Student: The target is the cupin domain-containing protein from Rivihabitans pingtungensis, and the binder is a nanobody. Residues are numbered sequentially along each chain.
Target sequence: MLESVRFAGQCVELWHWQLAPGVTYEAEPDPPGSQEMLYIISGELVLTLDGLLRPLVTGTSIAFASDQPYRFHNPGPFMLRFSKNVLLAAE
Starting nanobody: QVQLQESGGGLVQPGGSLRLSCAASGSTSSIYFRGWYRQDPGKGRELVALITRYGSPSYAGSVKGRFTISRDNAKNTVYLEMSSLKPEDTAVYYCNALSQKGGGRAENFWGQGTQVTVSS

Co-folded model of the target and the binder:
Amino acid sequence: MLESVRFAGQCVELWHWQLAPGVTYEAEPDPPGSQEMLYIISGELVLTLDGLLRPLVTGTSIAFASDQPYRFHNPGPFMLRFSKNVLLAAE
Amino acid sequence: QVQLQESGGGLVQPGGSLRLSCAASGSTSSIYFRGWYRQDPGKGRELVALITRYGSPSYAGSVKGRFTISRDNAKNTVYLEMSSLKPEDTAVYYCNALSQKGGGRAENFWGQGTQVTVSS
């Protein structure tokens, strides 16, 4: 985690993520109402949202509901790098 | 510009197999992903399989273990081997290419679609 801020009982986080070639990260769902935004800095990402595939290439972005099962997969032969914002809903 | 041509669809019995092919032509050097989507009437397109330019495949949960995507770089062609076919696999299958255009932009290219029907 690079930075976090708190406003009106919500937490917003900024991350820089790296995944080695072939690695899959299995995420636990965030609290209900939570969201994430990704920006692909270098490499390719396959995002799986509850069994559905979303391919992402360098320089593209996505926003998604993170209160469901999801996975990040690096299908390429190089280090995958992306920035991630997490909006954690208040409990 | 990328042009995609599917072939190999048809009618098959439950439990049967089919092989779909997708030949690409044009400016293919910036293609990062090749894939197969399928679509039922009145529904959106579902991504069922994809393969990177490095040969790494990924599958939707509904087809994992039954479908295999592969590529032949010399022919610029991607294949979908479908086995243990079920009636719910009936759909129009579209091949897709996802390219990086530079400047943080991506572009999808689509084939015309090929019908797969699984029926007794």
Every structure and every effect on binding discussed here comes from a structure prediction model, not from a laboratory test. The starting design is the first incumbent. The first variant makes one change in the third binding loop, CDR3: alanine 106 to threonine. Which way does binding go?

Tutor: No directional change is predicted, so the incumbent stays. The binder's Ala106 only grazes the target's Val57 and Thr60, and Thr106 does the same. Elsewhere the model drops contacts from the binder's Phe33 to Val46 and Pro75, and from Leu98 to Val57. The contacts don't explain why those losses cost nothing.

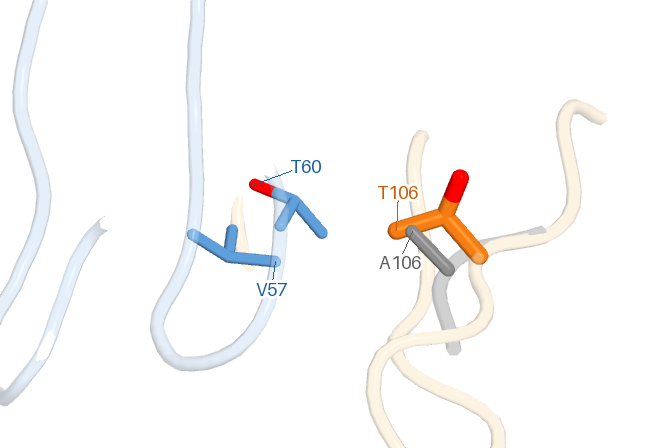
Close-up of alanine 106 to threonine, with the old side chain in gray, the new one in orange, and the target's Val57 and Thr60 in blue. Here and below, any dashes link polar atoms that lie close in one sampled model; the text counts only contacts that most of the models share.

Student: The next variant combines three changes: phenylalanine 33 to leucine in CDR1, with leucine 50 to valine and tyrosine 54 to leucine in CDR2. Does it gain or lose affinity against the incumbent?

Tutor: It loses affinity by a large margin in the prediction, and the incumbent stays. Before the changes, Phe33 packs against the target's Glu44, Val46, Pro55, Val57 and Pro75. Leu50 covers Leu53 and Pro55, while Tyr54 sits on Gly76 and Pro77. The model can't place the variant reliably, so its new contacts can't be read. Two aromatic rings are gone and a third side chain is shorter, which may leave the greasy surface poorly covered. The three changes share the blame.

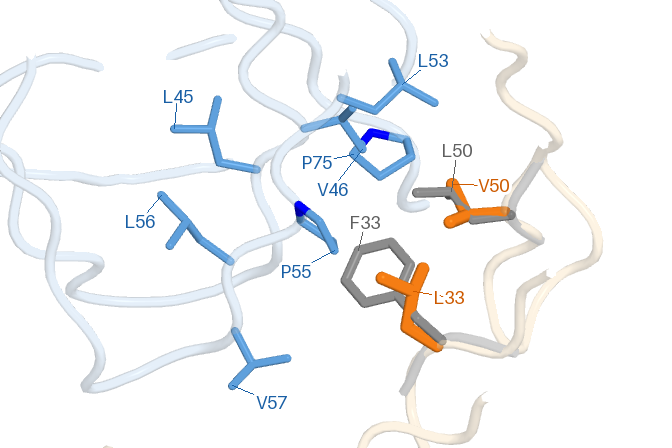
Close-up of phenylalanine 33 to leucine and leucine 50 to valine, laid onto the earlier design's pose, near the target's Val46, Leu53, Pro55 and Val57.

Student: Now a single change in CDR3, glutamine 100 to glycine. Is binding lost?

Tutor: No, it's preserved in the prediction, though the variant doesn't displace the incumbent. Gln100 rests against the target's Val57 and Thr58, and its side chain hydrogen-bonds to the backbone of Thr58. Gly100 has no side chain to do that and keeps only a light touch on Val57. The inference is that this hydrogen bond contributes little to the predicted binding.

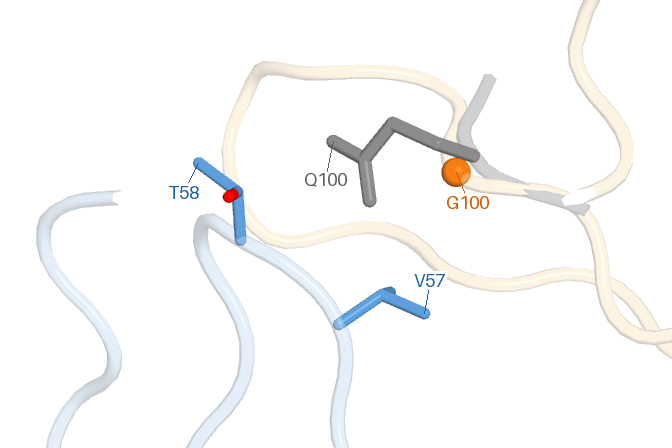
Close-up of glutamine 100 to glycine, with the target's Val57 and Thr58.

Student: Give me a call on this set: serine 58 to tyrosine in CDR2, plus leucine 98 to valine and glycine 104 to tyrosine in CDR3. Keep, cut, or indifferent?

Tutor: Cut; predicted binding worsens greatly. In the incumbent, Ser58 lightly touches the target's Val46, Leu53 and His73, Leu98 packs against Pro55 and Val57, and Gly104 brushes Gly59 and Thr60. With all three replaced, the model settles on no dependable arrangement. Two small residues have become large tyrosines, so crowding is a plausible cause, but the trimmed Leu98 could matter too.

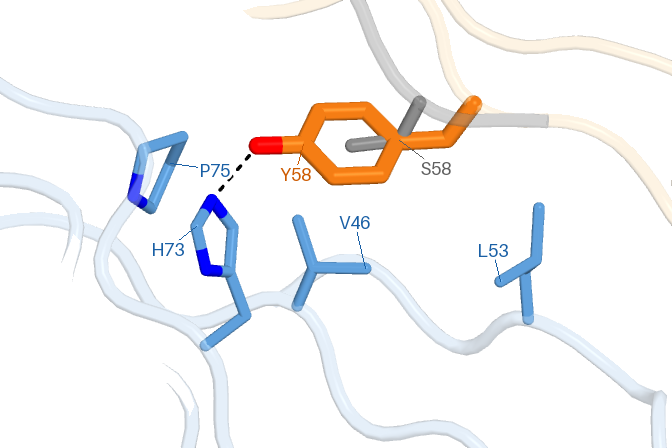
Close-up of serine 58 to tyrosine, with the target's Val46, Leu53, His73 and Pro75.

Student: Tyrosine 59 to phenylalanine, at the end of CDR2: up, down, or flat?

Tutor: Flat, by the model's reckoning, and the incumbent holds. Tyr59 makes only slight contact with the target's Leu53, and Phe59 makes the same. The change removes just a hydroxyl group, which has no recorded contact with the target, so its loss probably matters little.

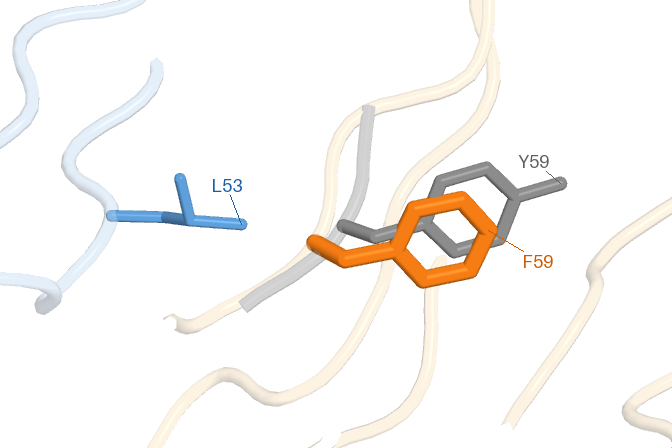
Close-up of tyrosine 59 to phenylalanine, with the target's Leu53.

Student: The same tyrosine 59 to phenylalanine now comes with arginine 53 to glycine and serine 56 to threonine, all in CDR2. Which way does binding move?

Tutor: Binding deteriorates sharply in the prediction, so the incumbent is unchanged. Ser56 is the busy one here: it packs on the target's Pro75 and its side chain hydrogen-bonds to that residue's backbone. Arg53 has no steady contact with the target. The variant's pose is too uncertain to show what replaces these. The change at 59 was neutral alone, so suspicion falls on the other two, separately or together. Threonine keeps serine's hydroxyl but is bulkier, which may be awkward beside Pro75.

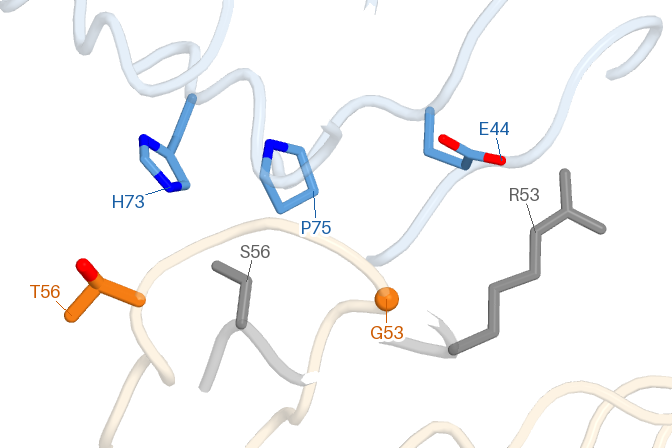
Close-up of serine 56 to threonine and arginine 53 to glycine, laid onto the earlier design's pose, with the target's Glu44, His73 and Pro75.

Student: The next set is tyrosine 32 to lysine and phenylalanine 33 to leucine in CDR1, with serine 56 to valine in CDR2. Does affinity rise or fall relative to the incumbent?

Tutor: It falls a long way, according to the model, and nothing carries forward. Tyr32 lies against the target's Glu44 and Val57, next to Phe33's broad contact with Glu44, Val46, Pro55, Val57 and Pro75. Ser56 supplies its hydrogen bond to Pro75. Valine can't make that side-chain bond, and leucine lacks phenylalanine's ring. Lysine could in principle suit Glu44's negative charge, but no trustworthy pose shows whether it does, and the three effects can't be separated.

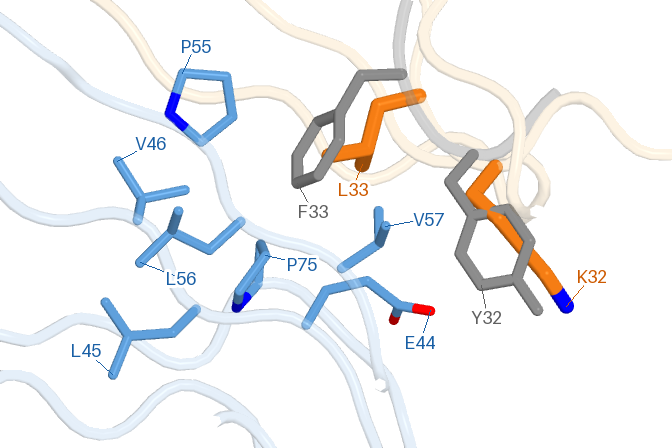
Close-up of phenylalanine 33 to leucine and tyrosine 32 to lysine, with the target's Glu44, Val46, Pro55 and Val57.

Student: Take phenylalanine 33 to isoleucine, tyrosine 54 to asparagine and tyrosine 59 to phenylalanine together. Is binding lost?

Tutor: Yes, predicted binding declines severely, and the incumbent remains. Phe33 and Tyr54 again give up their aromatic rings, the first over the Val46, Pro55 and Val57 patch, the second over the target's Gly76 and Pro77. The model finds no convincing placement afterwards. Since the change at 59 was neutral by itself, the likelier culprits are 33 and 54, but this variant can't say which.

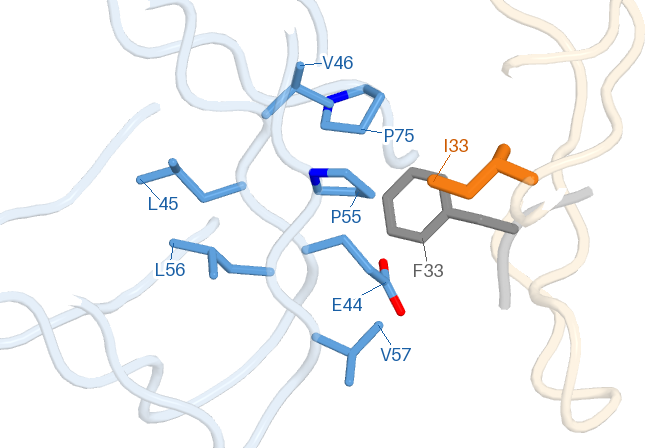
Close-up of phenylalanine 33 to isoleucine, with the target's Glu44, Val46, Pro55, Val57 and Pro75.

Student: What's your call on phenylalanine 33 to proline in CDR1, with threonine 52 to valine and tyrosine 54 to valine in CDR2?

Tutor: Cut; the model expects much weaker binding. Thr52 packs on the target's Pro75, close to where Tyr54 meets Gly76 and Pro77, while Phe33 spans the patch from Glu44 to Pro75. None of these contacts can be confirmed in the variant. Proline and valine are both smaller than the aromatic residues they replace, so lost coverage is a reasonable suspicion. The part played by position 52 stays open.

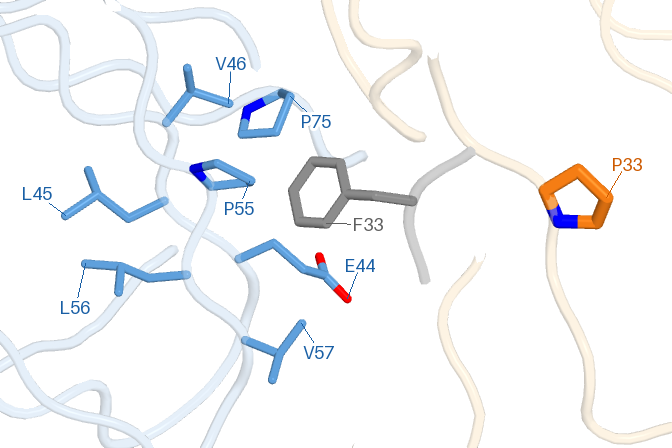
Close-up of phenylalanine 33 to proline, laid onto the earlier design's pose, with the target's Glu44, Val46, Pro55, Val57 and Pro75.

Student: Serine 56 to tryptophan in CDR2, with glycine 104 to glutamine and alanine 106 to leucine in CDR3: up, down, or flat?

Tutor: Down in the prediction, clearly though not as drastically as the preceding set, so the incumbent stays. Each change swaps a small residue for a larger one. Ser56 fits against the target's Pro75 with its hydrogen bond, Gly104 lightly meets Gly59 and Thr60, and Ala106 grazes Val57 and Thr60. The added bulk may not fit, but the model offers no clear pose to confirm that, or to single out one change.

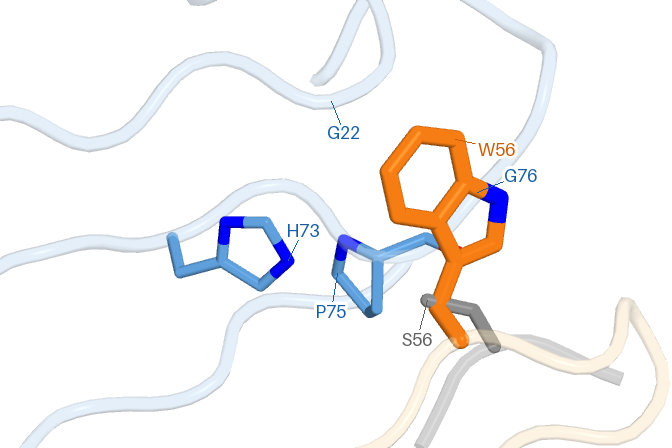
Close-up of serine 56 to tryptophan, with the target's Gly22, His73, Pro75 and Gly76.

Student: Back to one change: alanine 106 to serine. Which direction?

Tutor: Neither; the model has binding holding level, and the incumbent isn't replaced. Ser106 keeps the same faint contact with the target's Val57 and Thr60 that Ala106 had. Like threonine here, serine is small and adds a hydroxyl with no recorded hydrogen bond to the target. The site seems indifferent to such modest changes.

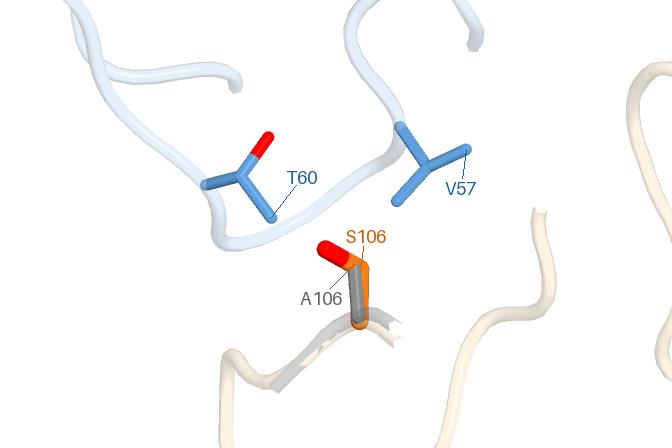
Close-up of alanine 106 to serine, with the target's Val57 and Thr60.

Student: Tyrosine 54 to isoleucine, alone. Does this variant gain or lose affinity compared with the incumbent?

Tutor: It loses affinity heavily in the prediction, and the incumbent stands. Tyr54 packs on the target's Gly76 and Pro77, and with Ile54 the model no longer commits to a binding arrangement. Nothing else differs, so this loss belongs to position 54. Isoleucine is greasy but has no aromatic ring, which suggests that hydrophobicity alone isn't enough. It also means the changes at 54 may have done much of the damage in the earlier sets.

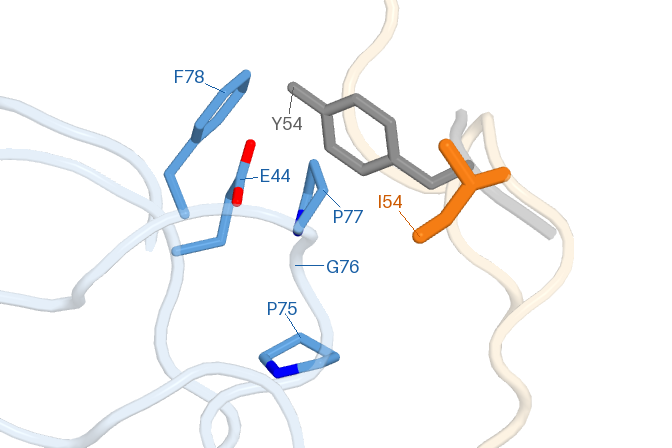
Close-up of tyrosine 54 to isoleucine, with the target's Glu44, Pro75, Gly76, Pro77 and Phe78.

Student: Next, tyrosine 32 to glycine and phenylalanine 33 to histidine in CDR1, with leucine 50 to phenylalanine in CDR2. Is binding lost?

Tutor: Yes, a steep decline is predicted, with no change of incumbent. Glycine removes the side chain that covers the target's Glu44 and Val57. Histidine still has an aromatic ring, but it is smaller and more polar than phenylalanine, a doubtful match for Val46, Pro55 and Val57. Phenylalanine at 50 is bulkier than the leucine that packs on Leu53 and Pro55. The model gives no reliable pose, and the loss can't be divided among the three.

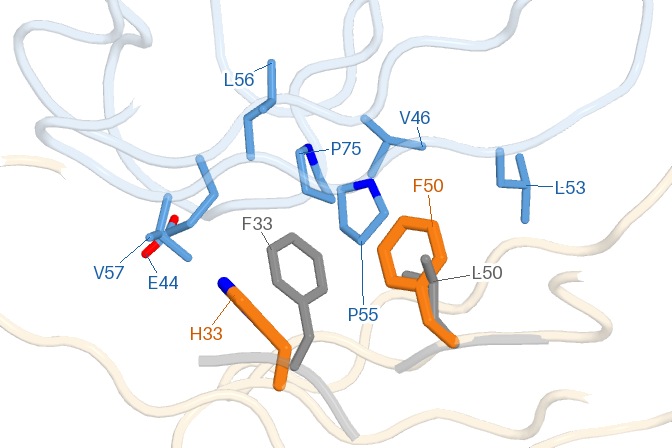
Close-up of phenylalanine 33 to histidine and leucine 50 to phenylalanine, laid onto the earlier design's pose, with the target's Val46, Leu53, Pro55 and Val57.

Student: Tyrosine 54 to arginine, again with nothing else altered. Keep, cut, or indifferent?

Tutor: Cut; binding is predicted to be far worse. Arginine is long and positively charged, yet the model can't confidently seat it where Tyr54 rested on the target's Gly76 and Pro77. Isoleucine failed in the model here as well, so neither grease nor length appears to replace the tyrosine's aromatic ring.

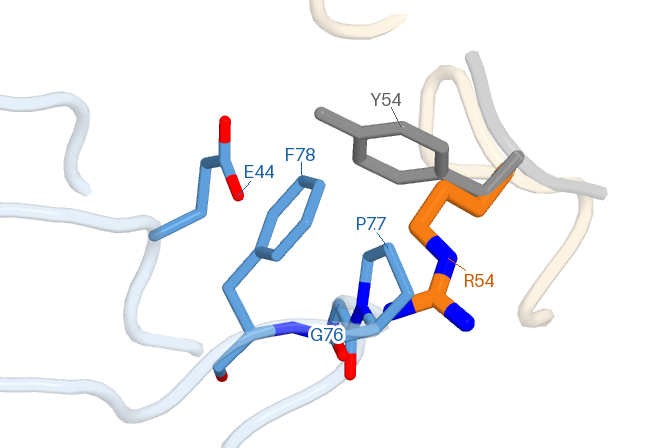
Close-up of tyrosine 54 to arginine, laid onto the earlier design's pose, with the target's Glu44, Gly76, Pro77 and Phe78.

Student: Threonine 52 to asparagine, in CDR2: up, down, or flat?

Tutor: Up, in the prediction, and this variant becomes the new incumbent. Thr52 packed on the target's Pro75; the side chain of Asn52 instead hydrogen-bonds to Pro75's backbone. The binder's Leu50 also gains contact with Val46. Asparagine's polar amide suits an exposed backbone, so the new bond is a likely source of the gain.

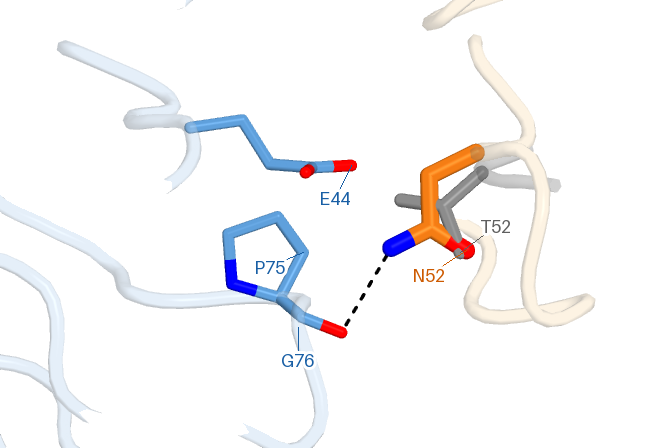
Close-up of threonine 52 to asparagine, with the target's Glu44, Pro75 and Gly76.

Student: Building on Asn52, the next variant has tyrosine 32 to valine in CDR1, serine 58 to aspartate in CDR2 and alanine 106 to threonine in CDR3. Which way does binding go?

Tutor: Binding improves in the prediction, and all three changes carry forward in a new incumbent. Val32 still packs on the target's Glu44 and Val57. Asp58 goes beyond Ser58's light touch: it packs on Val46 and Leu53 and forms a salt bridge with Arg71. Thr106 keeps the faint contact seen before. Gln100 gains packing on Val57, while Leu98 loses it and Arg53 gives up a salt bridge with Glu44. The opposite charges of Asp58 and Arg71 offer a plausible reason for the gain, but no variant isolates that change. Threonine 106 was neutral alone on the starting design.

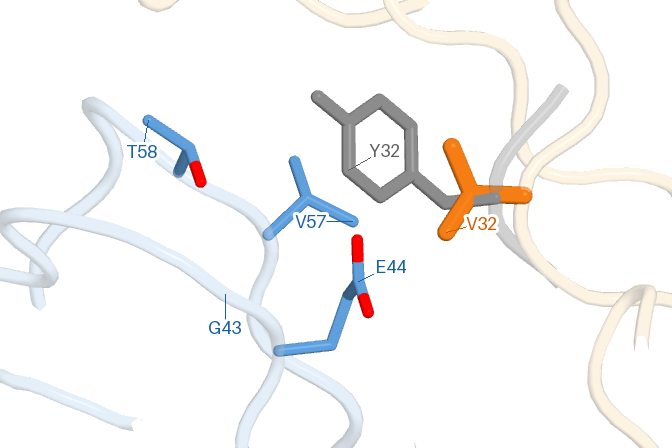
Close-up of tyrosine 32 to valine, with the target's Gly43, Glu44, Val57 and Thr58.

Student: On this new background, tyrosine 59 to phenylalanine is tried again. Does it gain or lose affinity against the incumbent?

Tutor: Neither; affinity is conserved in the prediction, and the incumbent keeps Tyr59. Both side chains only skim the target's Leu53. The hydroxyl seems as dispensable here as it did on the starting design.

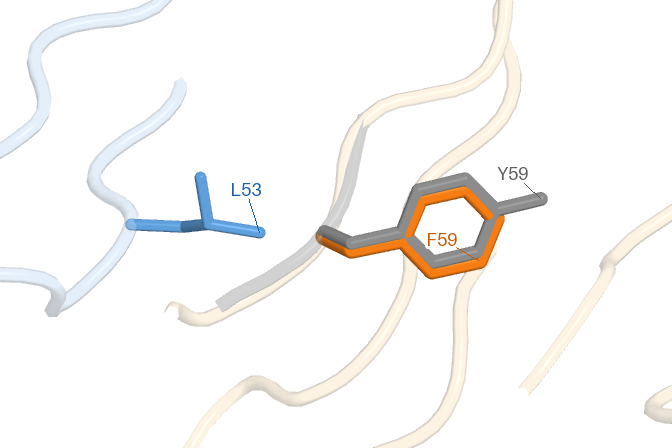
Close-up of tyrosine 59 to phenylalanine, with the target's Leu53.

Student: So which design is the overall best?

Tutor: The one carrying Val32, Asn52, Asp58 and Thr106. Its predicted binding is far better than the starting design's, though the model is only moderately confident in the interface.
Final nanobody: QVQLQESGGGLVQPGGSLRLSCAASGSTSSIVFRGWYRQDPGKGRELVALINRYGSPDYAGSVKGRFTISRDNAKNTVYLEMSSLKPEDTAVYYCNALSQKGGGRTENFWGQGTQVTVSS

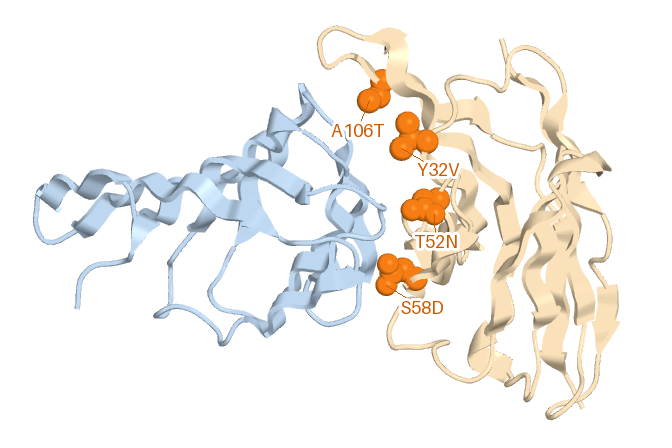
The whole final complex, with the target in pale blue, the binder in pale orange, and the side chains that differ from the start as orange spheres.

Student: What does this target want from a binder, then?

Tutor: The predictions favor an aromatic side chain at 54, resting on the target's Pro77. This is the firmest lesson, because isoleucine and arginine each fail there alone in the model. They also favor keeping Phe33 over the patch of Glu44, Val46, Pro55, Val57 and Pro75. Every set that replaced it fared far worse, but it was never changed alone.

At 52, asparagine is favored for its side-chain hydrogen bond to Pro75's backbone. At 58, an acid facing Arg71 looks promising, while tyrosine appeared only in a failing set. Valine works at 32 within the improved set; lysine and glycine appeared only in sets that failed, so their own effects are unknown.

Leu50 and Leu98 supply greasy contact around Val46 and Pro55, and Ser56 sits against Pro75. Keeping all three is the cautious choice, since every set that altered them was predicted to be worse. The same caution applies to adding bulk at 104, or a leucine at 106.

Some places are forgiving: 106 accepts serine or threonine, 59 accepts phenylalanine, and 100 tolerated glycine on the starting design. Changes there are unlikely to bring much on their own. The better prospects are polar or charged partners matched to the target's exposed backbone and to Arg71, with the aromatic contacts left intact.